Client: The target is a Coat F domain-containing protein from Bacillota: MRQLAAIEILALTKSLEGEMHALSMAKTSLMNMKDEDLISVTQSGIKATEIRIARLQEFIAENNIVPNIQRNTIQ

The starting nanobody is: QLQLVESGGGLVQAGGSLRLSCTASGSTLIMGWFRQGPGKEREFVASIDVEGGDTNYVDSVKGRFTISRDNAKNTLYLQMNSLKSEDTAVYYCAAIRMSGDLGKRHWGKGTRVTVSS

In silico complex, binder last:
């Protein structure tokens, strides 16, 4: 089991928050988007963001990290 | 497959009010309303994110329509006040799932709203 410093735990939780926010914004923009090429580019970005979120969540779970400062984190 | 079922449409006189509902079969990140008037293309009306804080409206309905959602019931609402004849349309519920489907929009079958003078 690897020990993480408090600043490293904060950086991980903030990165996850940022990715979740970016995902929400990208999906929101798709709601009324009409340009097919822009839709395709945006959907590619959504896929990449979902992969990064999954990897961050796996790292957090594997290292038994409990976020201790988050009000806006999506579970 | 995410399913969306609209209700609440009907005939109403100009100046009147109507409340639409849409129930989703699962969790959604963003929901919205679109409408298609006679001889027109489907147009965006309003959207609301999962947390309820980020709402968007087409200019023609600002101040008259209010979008809201109840996540415990997976239900979207559209309160339509001060209705005008140009609001006559089939109103469609749209949603993007919380996860999966790469942000694909899912559609309901629609509910008809007719505003008479």
């Amino acid at each position: 089991m690897r020990q993480l410093a408090a600043i490293e735990i904060l950086a991980l939780t903030k990165s996850l928050e940022g990715e979740m926010h970016a995902l929400s914004m990208a999906k929101t923009s798709l709601m009324n988007m009409k340009d097919e090429d822009l839709i395709s580019v945006t959907q590619s970005g959504i896929k990449a963001t979902e992969i990064r979120i999954a990897r961050l969540q796996e790292f957090i779970a594997e290292n038994n990290i409990v976020p201790n400062i988050q009000r806006n984190t999506i579970q | 497959q995410l399913q969306l079922v609209e209700s609440g449409g009907g005939l109403v006189q100009a100046g009147g009010s109507l409340r639409l509902s849409c129930t989703a079969s699962g969790s959604t990140l963003i929901m919205g309303w679109f409408r298609q008037g006679p001889g027109k293309e489907r147009e965006f009306v309003a959207s609301i994110d999962v947390e309820g804080g980020d709402t968007n409206y087409v200019d023609s309905v600002k101040g008259r329509f209010t979008i809201s959602r109840d996540n415990a019931k997976n239900t979207l609402y559209l309160q339509m006040n001060s209705l005008k004849s140009e609001d006559t349309a089939v109103y469609y519920c749209a949603a993007i799932r919380m996860s999966g489907d790469l942000g694909k929009r899912h559609w309901g079958k629609g509910t008809r709203v007719t505003v008479s003078s």

Consultant: Every structure and binding change discussed here is a computational prediction rather than a measurement.

Client: Is the binder edit Ile30Val a gain, a loss or neutral for binding?

Consultant: A predicted gain. The starting design has no reliable placement on the target, whereas this candidate settles with Val30 against target Thr28 and Met31. Valine keeps isoleucine's branched, nonpolar character with one carbon less, which may suit a tight space. This candidate becomes the reference, the design on which further edits are made.

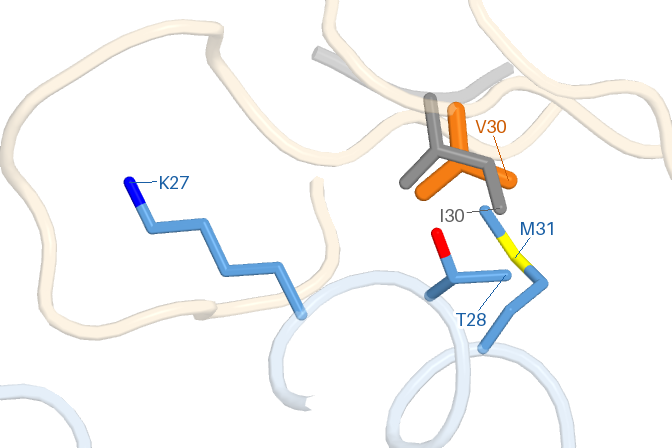
Ile30Val beside target Lys27, Thr28 and Met31, with the old side chain gray, the new one orange and target residues blue. Dashes in these pictures mark polar contacts in a single prediction; the text goes by what most predictions agree on, which may be fewer bonds.

Client: What happens to binding with Ser99Phe?

Consultant: It is predicted to go up. Ser99 only grazes target Lys27, while Phe99 lies against target Met20, Leu23, Glu50 and Ile53. The ring plausibly covers a largely hydrophobic helical patch that serine cannot reach. Elsewhere, binder Leu29 now meets target Leu23, and target Lys27 gains packing from Val30 and a backbone hydrogen bond with Arg97. Phe99 joins Val30 in the reference.

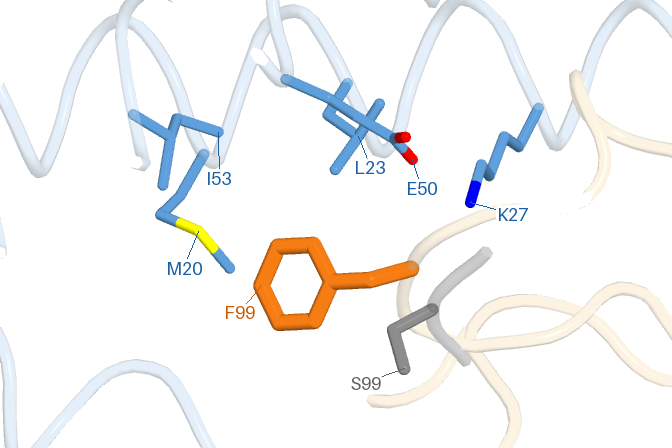
Ser99Phe with target Met20, Leu23, Lys27, Glu50 and Ile53.

Client: How does Val30Trp fare against the reference?

Consultant: Far worse, by prediction. Val30 nestles against target Lys27, Thr28 and Met31, and with tryptophan no dependable complex emerges. Since valine also outperforms isoleucine, room here seems limited.

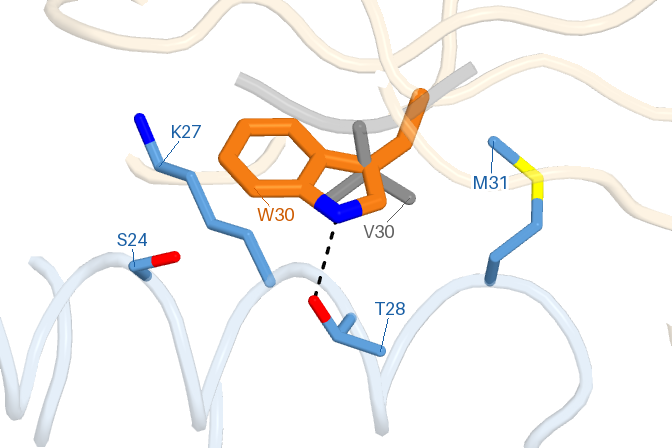
Val30Trp with target Ser24, Lys27, Thr28 and Met31.

Client: Summarise the binding consequence of Gly100Arg.

Consultant: Greatly reduced binding is expected. Gly100 makes a backbone hydrogen bond to target Glu50, but the arginine candidate cannot be placed with confidence. Although arginine could in principle pair with glutamate, the loop may need glycine's small size or flexibility to come this close.

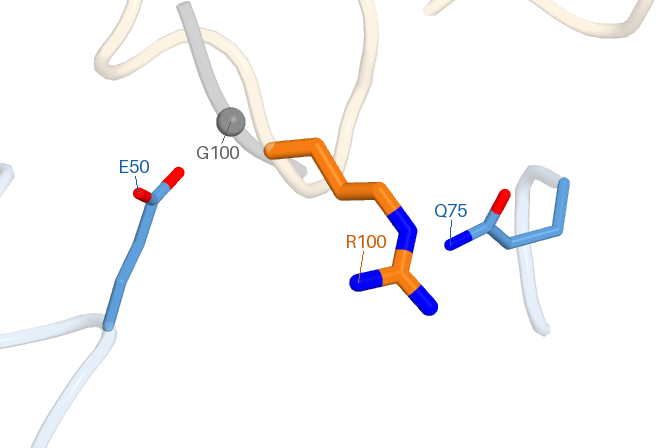
Gly100Arg with target Glu50 and Gln75.

Client: Would you label Gly103Ile a gain, a loss or neutral?

Consultant: A large predicted loss. Gly103 lightly brushes target Lys27, Leu30 and Ile46, and isoleucine leaves the binder without a convincing position. What looks like a gap to fill may be too narrow for a branched side chain.

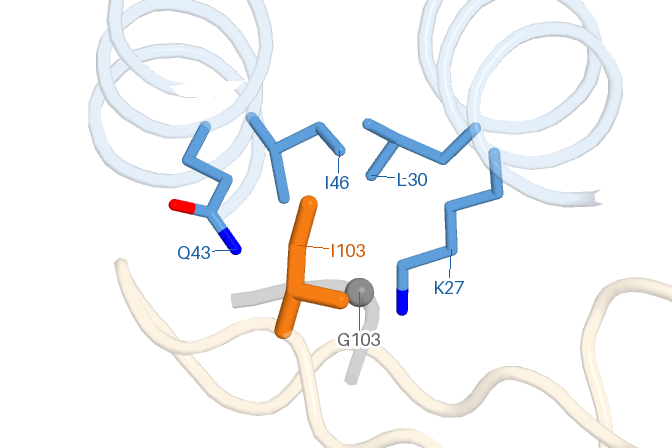
Gly103Ile laid onto the reference pose, with target Lys27, Leu30, Gln43 and Ile46.

Client: What does Gly103Gln do to binding?

Consultant: Predicted binding drops sharply. Glycine's light contacts again give way to an uncertain placement. Glutamine is polar and more flexible than isoleucine, so the difficulty probably goes beyond branching or hydrophobicity.

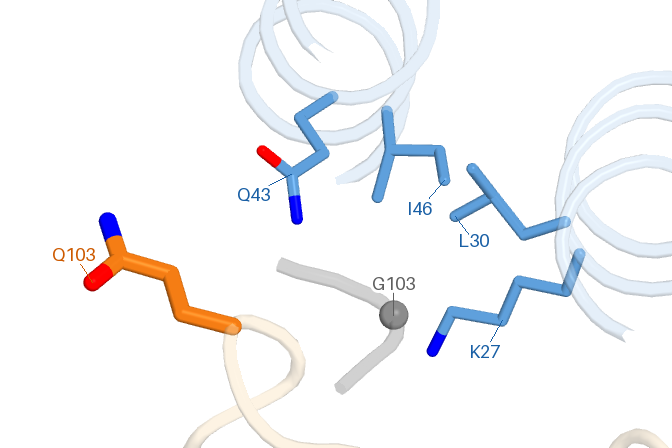
Gly103Gln laid onto the reference pose, with target Lys27, Leu30, Gln43 and Ile46.

Client: How does Ile96Arg compare with the reference?

Consultant: It is expected to fare much worse. Ile96 rests on target Lys27, Leu30 and Met31, and no trustworthy arrangement remains with arginine. A long, positively charged side chain likely suits neither those nonpolar surfaces nor the lysine's own charge.

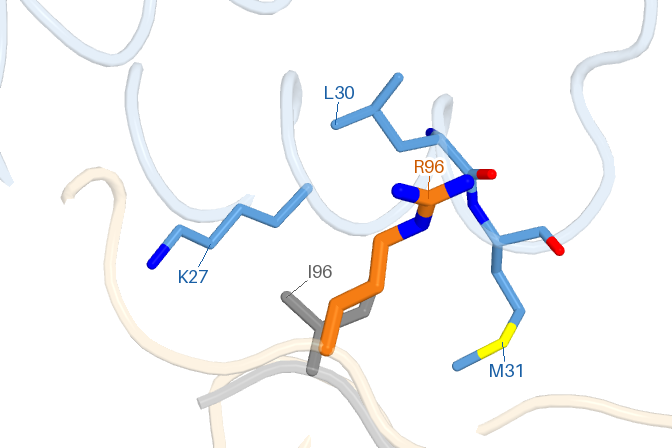
Ile96Arg overlaid on the reference pose, with target Lys27, Leu30 and Met31.

Client: What is the consequence of Leu102Tyr?

Consultant: Essentially unaltered binding in the prediction. Leu102 lies against target Gln43 and Lys47, with a backbone hydrogen bond to Gln43. Tyr102 keeps Lys47 but shifts its other packing and its backbone bond to target Glu50. Binder Gly103 picks up a backbone bond to target Gln43, and binder Arg105 bonds to the backbone of target Met33. Meanwhile, binder Leu29 and Val30 lose their packing on target Leu23 and Lys27, respectively. These changes seem to cancel, and the reference keeps leucine.

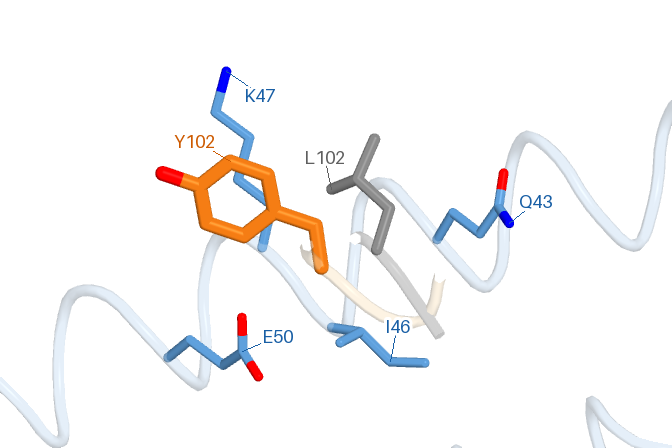
Leu102Tyr with target Gln43, Ile46, Lys47 and Glu50.

Client: Gain, loss or neutral for Leu102Val?

Consultant: A computed loss. Valine retains the packing and backbone hydrogen bond at target Gln43 but no longer lies against Lys47. Leucine and tyrosine both reach that lysine, suggesting that length matters here.

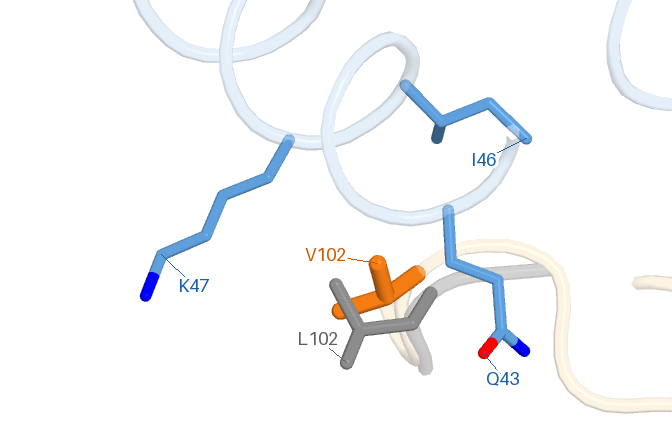
Leu102Val with target Gln43, Ile46 and Lys47.

Client: Which way does binding move with Ala94Ile?

Consultant: It is predicted to go down. Ala94 scarcely reaches target Met31, and isoleucine packs against it properly, but binder Ile96 loses its hold on target Leu30. The extra bulk may displace a neighbour whose contact is worth more.

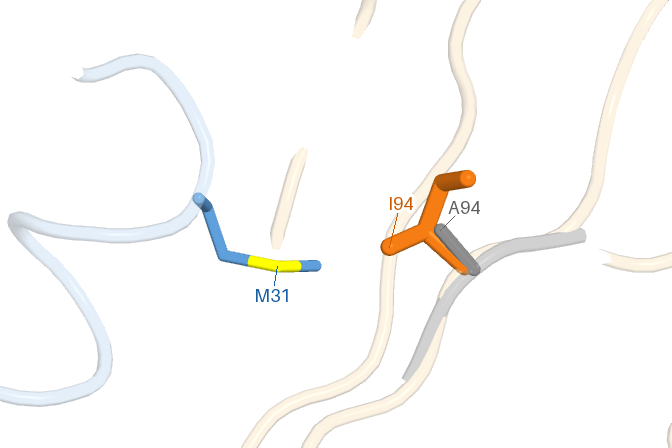
Ala94Ile with target Met31.

Client: How does the Gly103Phe candidate fare?

Consultant: Far worse in the model. Glycine's glancing approach to target Lys27, Leu30 and Ile46 is replaced by an unresolved binding mode. With aliphatic, polar and aromatic replacements all unfavorable, this position probably lacks room or needs a backbone shape that glycine adopts most easily.

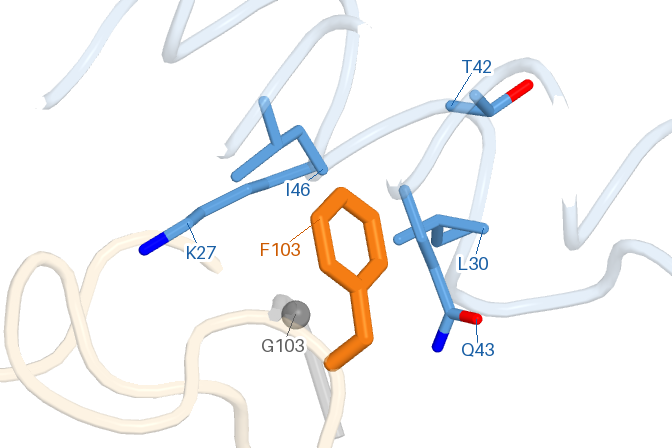
Gly103Phe laid onto the reference pose, with target Lys27, Leu30, Thr42, Gln43 and Ile46.

Client: Sum up the effect of Met31Ile on the binder's side.

Consultant: Much weaker predicted binding. The binder's Met31 only skims the target's Met31, yet the isoleucine candidate has no reliable placement. That faint contact does not explain so large an effect.

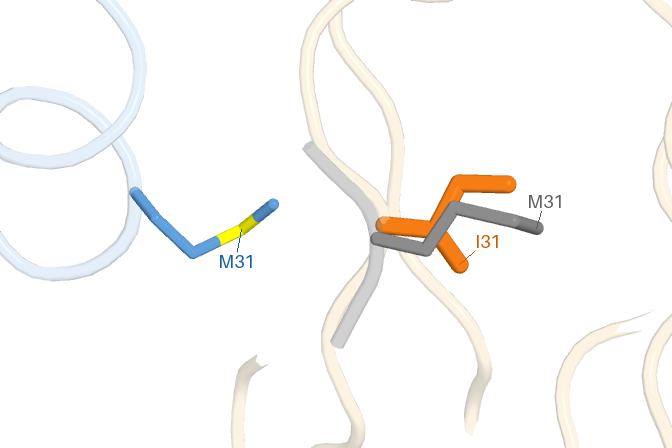
Binder Met31Ile overlaid on the reference pose, with target Met31.

Client: How would you label Gly32Tyr?

Consultant: A large modelled loss. Binder Gly32 sits at the edge of contact with target Met31, and with tyrosine the complex becomes uncertain. The ring may crowd the target helix or the nanobody's own neighbouring side chains.

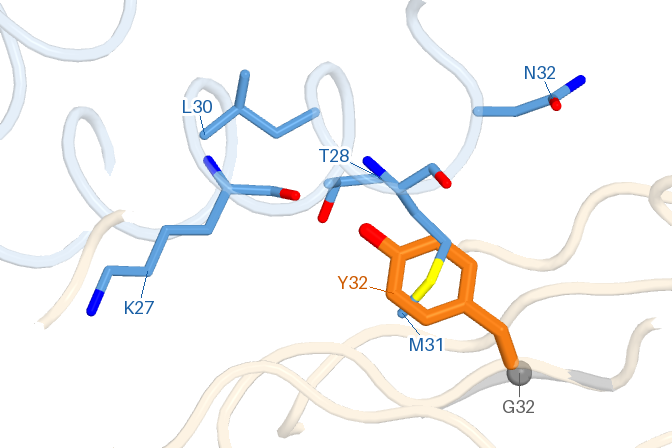
Gly32Tyr laid onto the reference pose, with target Lys27, Thr28, Leu30, Met31 and Asn32.

Client: What happens to binding with Ile96Val?

Consultant: It is expected to fall steeply. Isoleucine spans target Lys27, Leu30 and Met31, and removing just one carbon leaves no credible docking. Together with the arginine result, this suggests that both nonpolar character and reach matter. The same trimming that helps at binder position 30 hurts here.

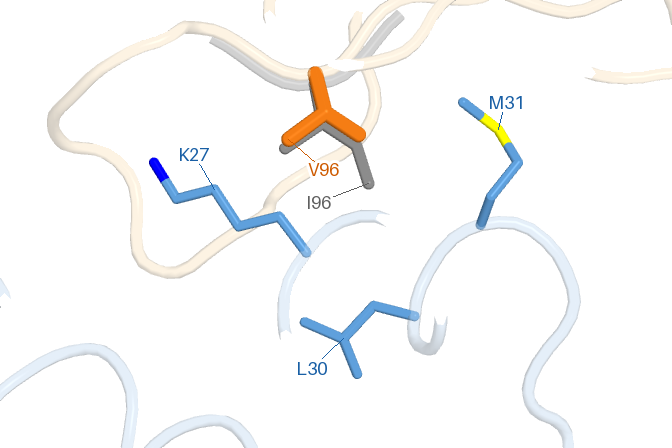
Ile96Val with target Lys27, Leu30 and Met31.

Client: How does Leu29Asn fare against the reference?

Consultant: It is predicted to fare better. Leu29 touches target Leu23, Ser24 and Lys27, while Asn29 keeps only Lys27, and binder Ala94 now sits against target Met31. A smaller, polar residue may let the binder seat itself differently, though the contacts alone do not settle the reason. Asn29 is carried into the reference.

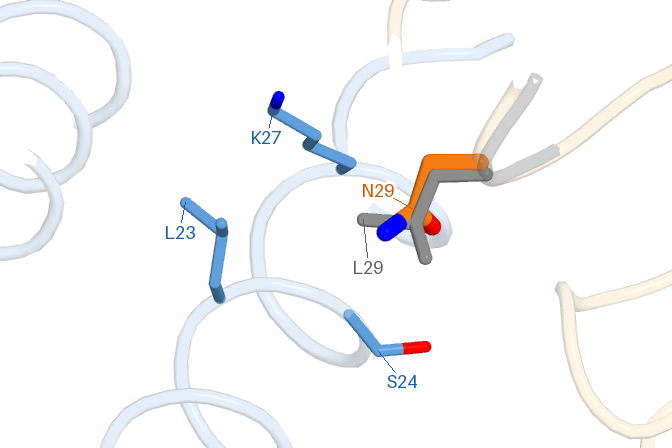
Leu29Asn with target Leu23, Ser24 and Lys27.

Client: What is the binding consequence of Phe99Asp?

Consultant: Strongly reduced binding, as computed. The ring's packing on target Met20, Leu23, Glu50 and Ile53 disappears, and aspartate merely brushes Lys27 and Glu50. Like serine, it is probably too small and polar for this patch, and its charge may also repel the glutamate. Phenylalanine stays.

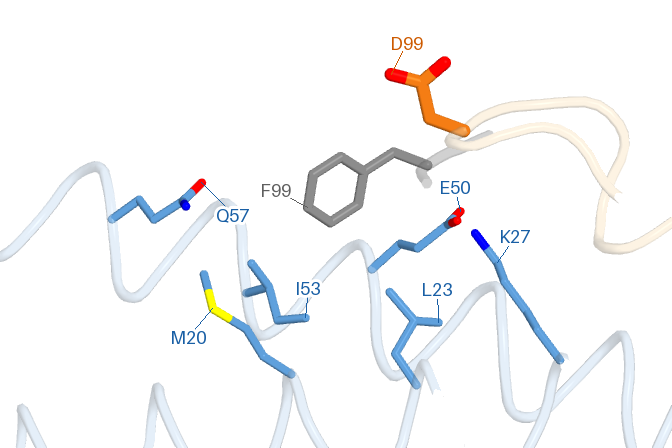
Phe99Asp with target Met20, Leu23, Lys27, Glu50, Ile53 and Gln57.

Client: Which candidate is best overall?

Consultant: The one combining Leu29Asn, Ile30Val and Ser99Phe. It is predicted to bind far better than the starting design, with moderate confidence in its modelled interface.

Its sequence is: QLQLVESGGGLVQAGGSLRLSCTASGSTNVMGWFRQGPGKEREFVASIDVEGGDTNYVDSVKGRFTISRDNAKNTLYLQMNSLKSEDTAVYYCAAIRMFGDLGKRHWGKGTRVTVSS

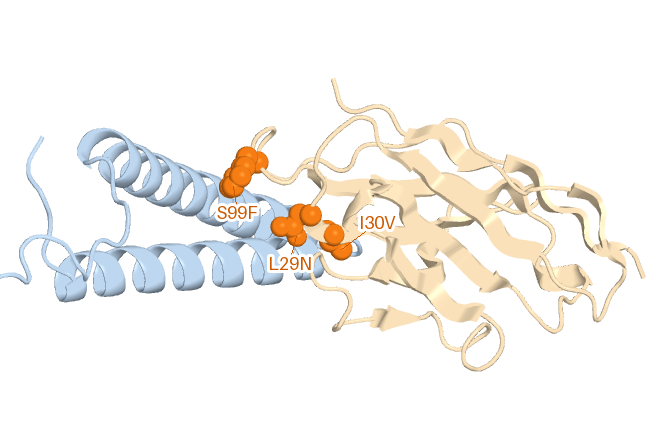
The whole final complex, with the target pale blue, the binder pale orange and side chains that differ from the start as orange spheres.

Client: So what does this target want from a binder?

Consultant: The predictions favor closely fitted nonpolar side chains on two helical patches. At target Met20, Leu23, Glu50 and Ile53, they favor the large aromatic ring of binder Phe99. Around target Lys27, Thr28, Leu30 and Met31, they favor a compact valine at binder position 30 and the longer isoleucine at 96, with a small alanine at 94 and asparagine over leucine at 29. Position 102 does best with enough length to reach target Lys47, as leucine or tyrosine provides.

In the modelled complex, backbone hydrogen bonds tie binder Arg97 and Met98 to target Lys27, Gly100 to target Glu50, and Leu102 to target Gln43. Binder Phe34 and Arg105 also engage target Met31, and binder Phe44 meets target Asn32, although no edit tests those three.

The predictions favor keeping the binder's glycines at 32, 100 and 103 and its methionine at 31. They argue against arginine or a shorter side chain at 96, small polar or acidic residues at 99, valine at 102, and added bulk at 30 or 94. A residue that hardly contacts this target does not necessarily have room to grow.